The target was a thioredoxin family protein from Heliobacteriaceae.

Target sequence: MDLLRSSSFDKVIANHDVYVVKFYTNWCPDCIRTEKGFRELASAYGDKARFGTVDAEEAASLAQNHGVRGIPTVIVFRQGKEIKRLLSKDAKTKEQIDDFLQQVLI

Starting nanobody, numbered sequentially along its chain: QVQLQESGGGLVQPGGSLRLSCAASGFTDDYSYDSWVRQAPGEGREWVSSISLGDGTIYYADSVKGRFTIARDNVKNTLYLLMDSLKSDDTAVYYCARGWIRLFKESWGQGTQVTVSS

Predicted complex (target, then binder):
Amino acid sequence: MDLLRSSSFDKVIANHDVYVVKFYTNWCPDCIRTEKGFRELASAYGDKARFGTVDAEEAASLAQNHGVRGIPTVIVFRQGKEIKRLLSKDAKTKEQIDDFLQQVLI
Amino acid sequence: QVQLQESGGGLVQPGGSLRLSCAASGFTDDYSYDSWVRQAPGEGREWVSSISLGDGTIYYADSVKGRFTIARDNVKNTLYLLMDSLKSDDTAVYYCARGWIRLFKESWGQGTQVTVSS
Repeated sequence: MDLLRSSSFDKVIANHDVYVVKFYTNWCPDCIRTEKGFRELASAYGDKARFGTVDAEEAASLAQNHGVRGIPTVIVFRQGKEIKRLLSKDAKTKEQIDDFLQQVLI
Repeated sequence: QVQLQESGGGLVQPGGSLRLSCAASGFTDDYSYDSWVRQAPGEGREWVSSISLGDGTIYYADSVKGRFTIARDNVKNTLYLLMDSLKSDDTAVYYCARGWIRLFKESWGQGTQVTVSS
């Protein structure tokens, strides 16, 4: 699972068929609760997508340019283009993120 | 600009109790959560507990569940951490933090030392 920086984000996303990104901050309660679960999902879906994370505090302009208004936010890209996102109100548990990934990836 | 000041740390025997306080001053509006985070010497920061402003939901790390209680006094603008059944593993500097989710920002206090002597 990749840690994405502002400088490499566009190149990394464009170089994969399907890419899943979680925007987070280190100490947001919902981000802490979903951290382990997202790593587990990255392993479980590794044959269908590449997974990465963005620290929205470090990369605030990147998060803002993608319209991220809450954390965590999960965005799925296909060939560099966003196809779906899961908003923070619906991304509070591993199960919610898993349900979203099933709908988008399978 | 917010300023956060922790107090209430000290030396305590195993099994003892302490109450930590974090007084907030300056700009304190529209924040999203308050947290306690600790750091033992030579270690990384470890999240302890949080309380969300909106719905008041309280979260604890597994290592402190049933022993620690987070509380907030909105009149005094003060965050508390009530620590019971203290262990040597709880020895650390304890920081309070306040987060603004929409701004992707956090502010931190200077910390207060808690030492649990064996």

All structures and binding outcomes here are predictions from modelled target–binder complexes, not measurements.

Trial 1, the swap Y33V in the binder's CDR1, scored below the starting design. Tyr33 had rested against the target's Trp27, Cys28 and Pro29, and a short, branched valine probably could not cover the same surface as the aromatic ring. The variant could not be placed reliably on the target, so its own contacts were unknown, and the start remained the running best.

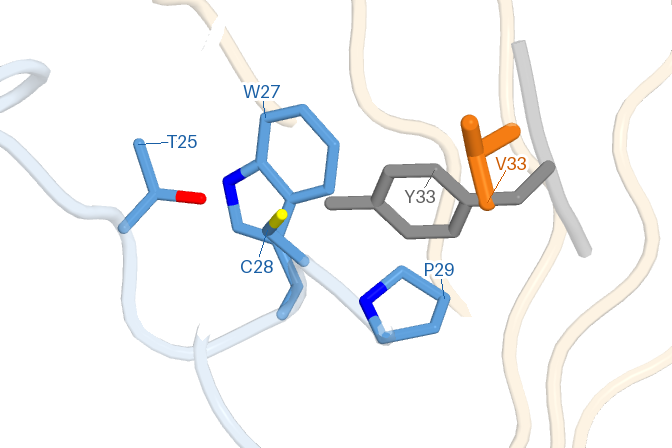
Y33V beside target Trp27, Cys28 and Pro29, with the old side chain in gray, the new one in orange and target residues in blue. In every panel, a dashed line is a polar contact in that particular model; the discussion ignores those that don't recur across predictions.

Trial 2 made F104I in CDR3 and was predicted to bind worse. The binder's Phe104 had filled a hydrophobic patch formed by the target's helical Ala60 and Ala63 and its loop residues Ala56, Val68 and Ile71. Isoleucine is also nonpolar but gave no dependable binding geometry, which suggested that the ring's size and flat shape mattered.

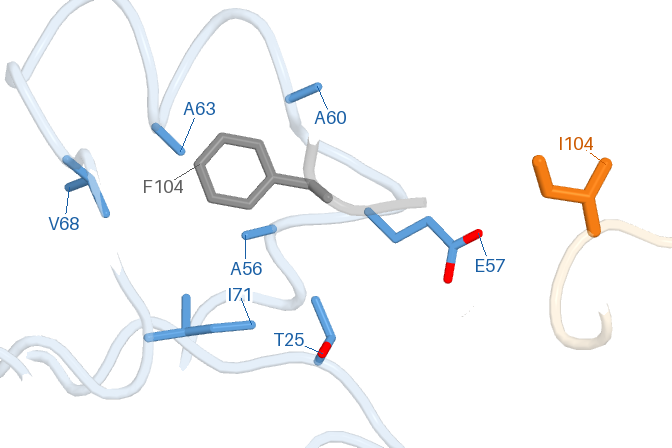
F104I overlaid on the earlier pose, among target Ala56, Ala60, Ala63, Val68 and Ile71.

With S35Y in CDR1, trial 3, the modelled interface deteriorated. Ser35 had only grazed the target's Trp27. A tyrosine may have been too bulky for that space, although the complex was too uncertain to show a clash.

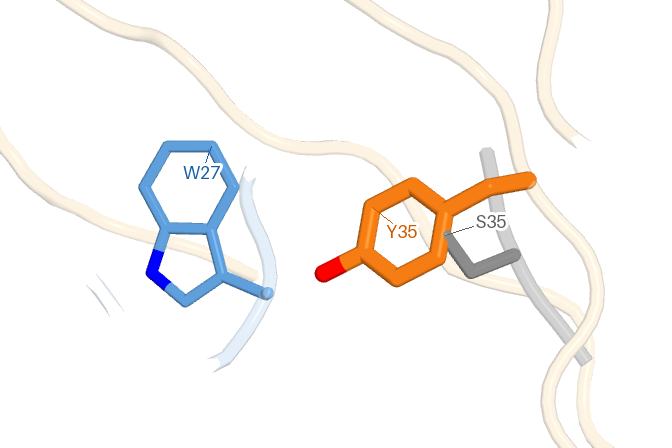
S35Y next to target Trp27.

Trial 4 returned to binder position 33 with Y33N, which was expected to be a weaker binder. Its placement was unresolved, but a small polar amide would be a poor substitute for a ring lying against the target's Trp27, Cys28 and Pro29. Together with the valine result, this pointed to a need for a broad side chain here.

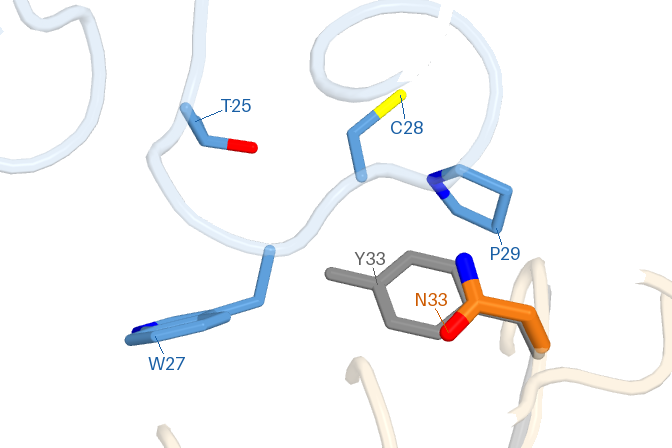
Y33N overlaid on the earlier pose, near target Trp27, Cys28 and Pro29.

In trial 5, S50R in CDR2 scored below the running best. The small Ser50 had sat against Pro29, in a target helix. Arginine's length and charge plausibly did not suit such a close, nonpolar contact, though no trustworthy arrangement emerged to confirm this.

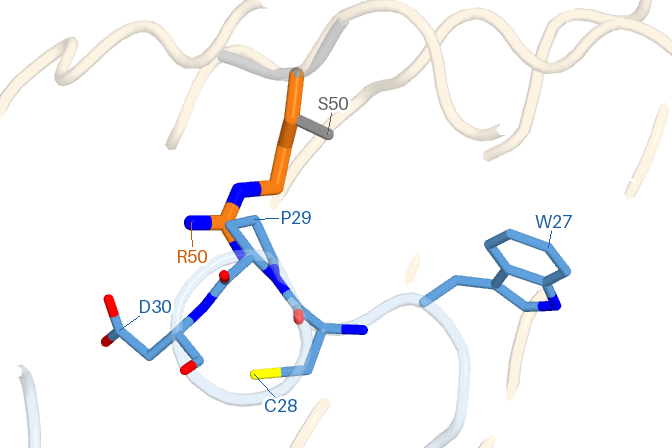
S50R overlaid on the earlier pose, with target Trp27, Cys28, Pro29 and Asp30.

Trial 6 introduced F104T, and the modelled interface deteriorated. Threonine is much smaller than phenylalanine and would bring a hydroxyl to the target's patch of alanines, Val68 and Ile71. Lost nonpolar packing was a likely cause, but the new contacts could not be established.

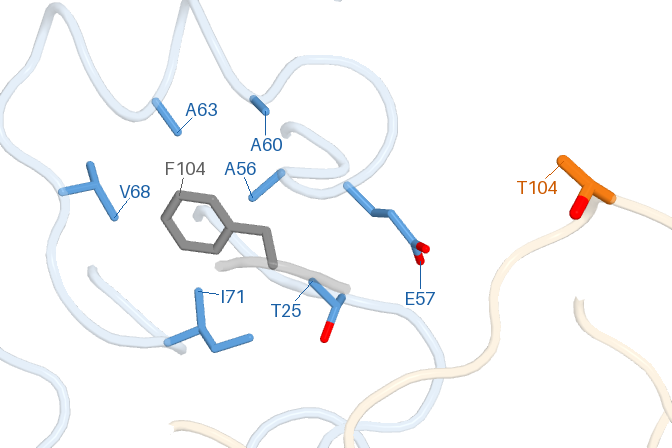
F104T overlaid on the earlier pose, facing target Ala56, Ala60, Ala63, Val68 and Ile71.

F104N, in trial 7, was predicted to bind worse and left the binder's position in doubt. Asparagine's amide would find no hydrogen-bond partners among the target side chains that had surrounded Phe104. Nonpolar and polar replacements had now both fallen short, so the missing ring seemed the common cause.

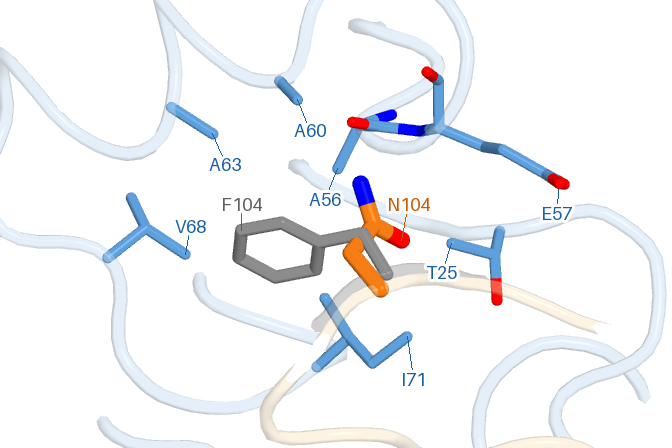
F104N overlaid on the earlier pose, with target Ala56, Ala60, Ala63, Val68 and Ile71.

Trial 8, I101M in CDR3, scored below the running best. Ile101 had leaned on the target loop at Gly70 and Ile71. Methionine kept the hydrophobic character but is longer, unbranched and more flexible, and may have fitted that loop less neatly. The model did not settle where it lay.

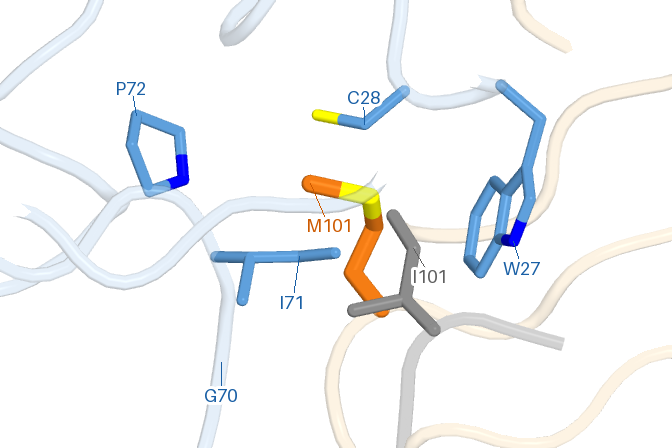
I101M near target Trp27, Gly70, Ile71 and Pro72.

Trial 9 placed K105N in CDR3 and was expected to give a weaker binder, leaving the start as the running best. Lys105 had made only glancing contact with the target's Glu57. Its positive charge might still have helped offset the repulsion between Glu57 and the binder's nearby Glu106, but the variant yielded no reliable complex against which to check this.

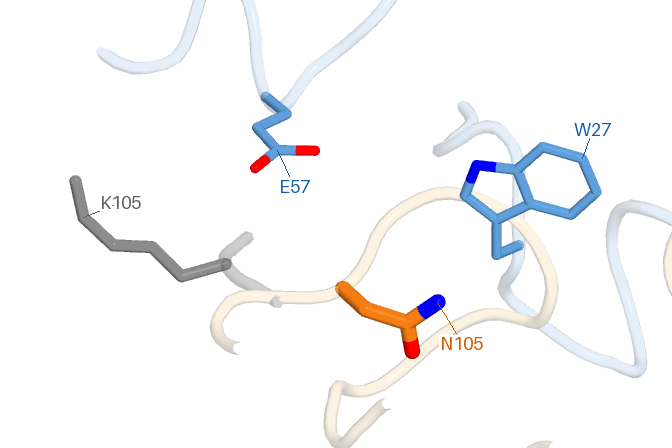
K105N overlaid on the earlier pose, beside target Trp27 and Glu57.

In trial 10, W100E in CDR3 improved the modelled interface and became the running best. Trp100 had made no consistent contact with the target, and Glu100 merely brushed the target's Trp27. Elsewhere, the binder's Tyr59 gained packing against target Asp30, and its Ile101 against Trp27. Meanwhile the binder's Tyr33 lost its packing with Trp27 and Cys28, and framework Val37 its packing with Trp27. Replacing a bulky ring with a charged, water-friendly group may have let CDR3 settle differently, but Glu100's own contacts did not explain the gain.

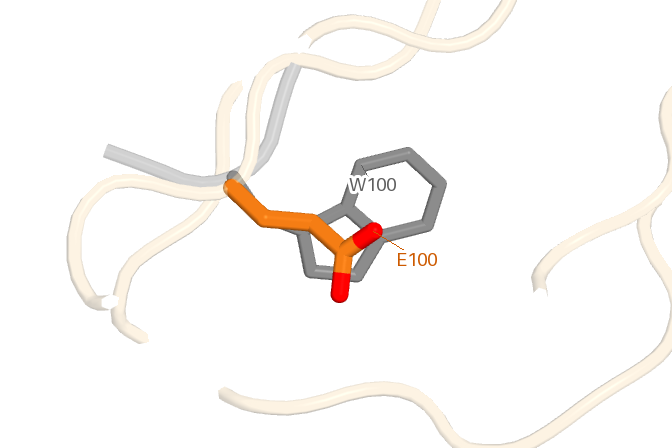
W100E, with no target residue close enough to be drawn.

Trial 11 added K105Y to the W100E design and scored far below it. Lys105 had lain at the fringe of the target's Trp27 and Glu57, and the tyrosine variant could not be positioned with confidence. Both swaps at this position removed a positive charge near an acidic residue, consistent with an electrostatic role for the lysine.

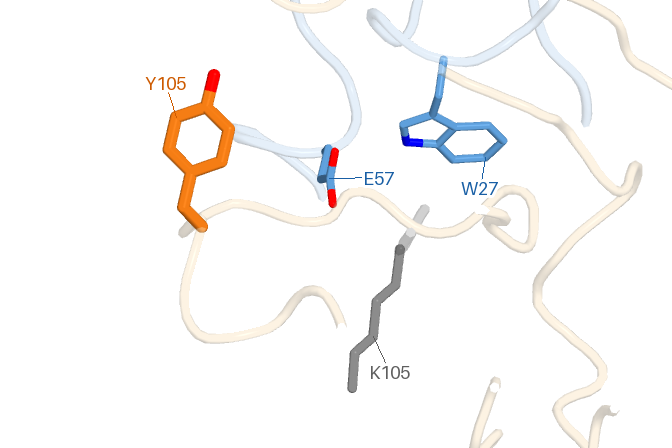
K105Y overlaid on the earlier pose, beside target Trp27 and Glu57.

G99N in CDR3, trial 12, was predicted to bind far worse than the running best. Gly99 had scarcely met the target's Trp27, so little direct contact was at stake. Adding a side chain might have crowded that ring or restricted a backbone shape that glycine allows, and the uncertain model could not distinguish the two.

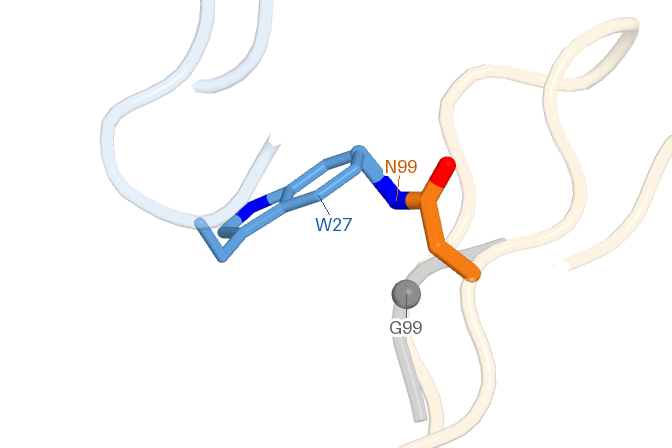
G99N next to target Trp27.

Trial 13 made S50N, and the modelled interface deteriorated sharply. Ser50 still lay against the target's Pro29 in the running best, whereas asparagine gave no well-defined complex. Since neutral asparagine and charged arginine both lost ground, limited room was a likelier explanation than charge alone.

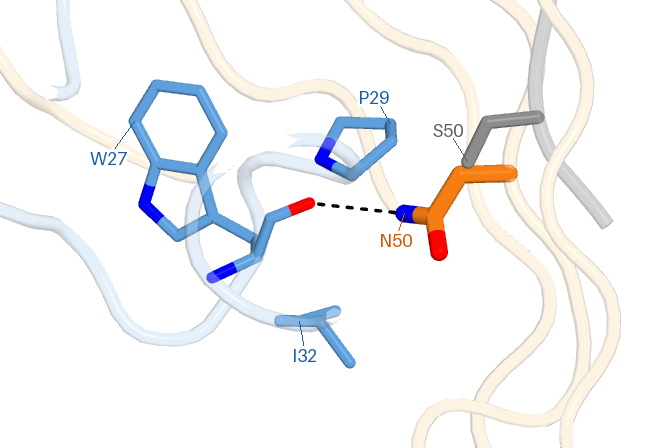
S50N among target Trp27, Pro29 and Ile32.

Trial 14, I101V, scored above the running best and was carried forward with W100E. Valine kept isoleucine's packing against the target's Trp27 and Ile71, so the contacts alone did not account for the difference. It is one carbon smaller and retains the branch next to the backbone, which perhaps made for an easier fit.

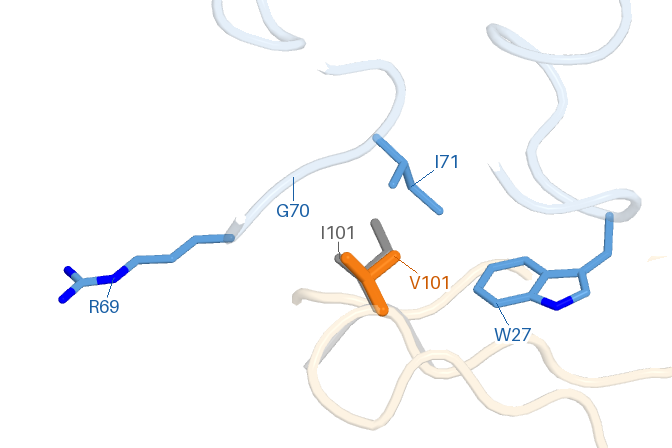
I101V with target Trp27, Arg69, Gly70 and Ile71.

Trial 15 changed that valine with V101M, and the result was expected to be a much weaker binder. Val101 had nestled against the target's Trp27 and Ile71, while the methionine variant found no convincing placement. Methionine had now lost to both isoleucine and valine, suggesting that this site preferred a compact, branched side chain.

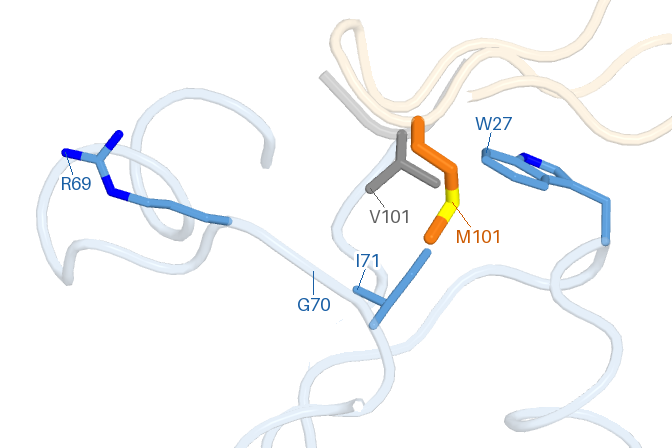
V101M with target Trp27, Arg69, Gly70 and Ile71.

In trial 16, L103T in CDR3 was predicted to bind far better and was kept. Leu103 had had no stable partner on the target, and Thr103 only skimmed the target's Ala60. Its neighbour Phe104, however, gained packing against target Thr25 and a backbone hydrogen bond to Trp27. The binder's Val101 lost its packing with Ile71, and its Glu106 again came close to the like-charged target Glu57. A smaller, polar, branched residue may have reshaped the loop and seated Phe104 well enough to outweigh those apparent costs.

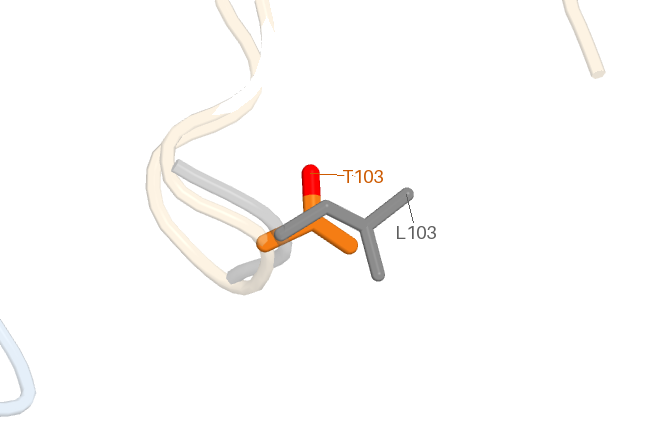
L103T, with no target residue near enough to be shown.

The overall best design carried W100E, I101V and L103T. It scored far above the start, and its interface was predicted with confidence.

Final sequence: QVQLQESGGGLVQPGGSLRLSCAASGFTDDYSYDSWVRQAPGEGREWVSSISLGDGTIYYADSVKGRFTIARDNVKNTLYLLMDSLKSDDTAVYYCARGEVRTFKESWGQGTQVTVSS

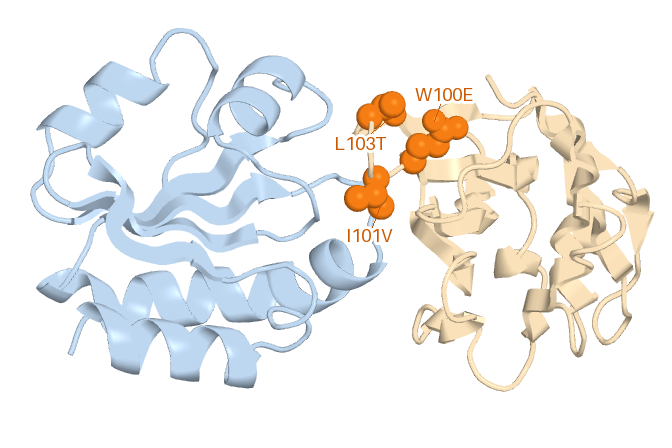
The whole final complex, with the target in pale blue, the binder in pale orange and the side chains that differ from the start as orange spheres.

The predictions favored a binder with a large aromatic side chain at position 104. Phe104 covered the target's Thr25, Ala56, Ala60, Ala63, Val68 and Ile71 and made a backbone hydrogen bond to Trp27. Against Trp27 itself they favored a compact, branched hydrophobic residue at binder position 101, with valine the best of those tried. The binder's Glu106 also lay against Trp27 and formed a backbone hydrogen bond to Glu57, despite their shared charge.

At the target's Pro29, the preferred binder residues were an aromatic Tyr33 and a small Ser50. Nearby, the binder's framework Trp47 met target Ile32, while its Tyr59 in CDR2 spanned Pro29, Asp30 and Arg33 and hydrogen-bonded to Asp30. Trp47, Tyr59 and Glu106 were never swapped, so their importance was inferred from contacts alone.

At the edge of the interface, the predictions favored polar Glu100 and Thr103 over the original hydrophobic residues, probably through effects on CDR3's shape. They weighed against shrinking the binder's Tyr33 or Phe104, enlarging Ser35, Ser50 or Gly99, placing methionine at 101, and giving up the positively charged Lys105.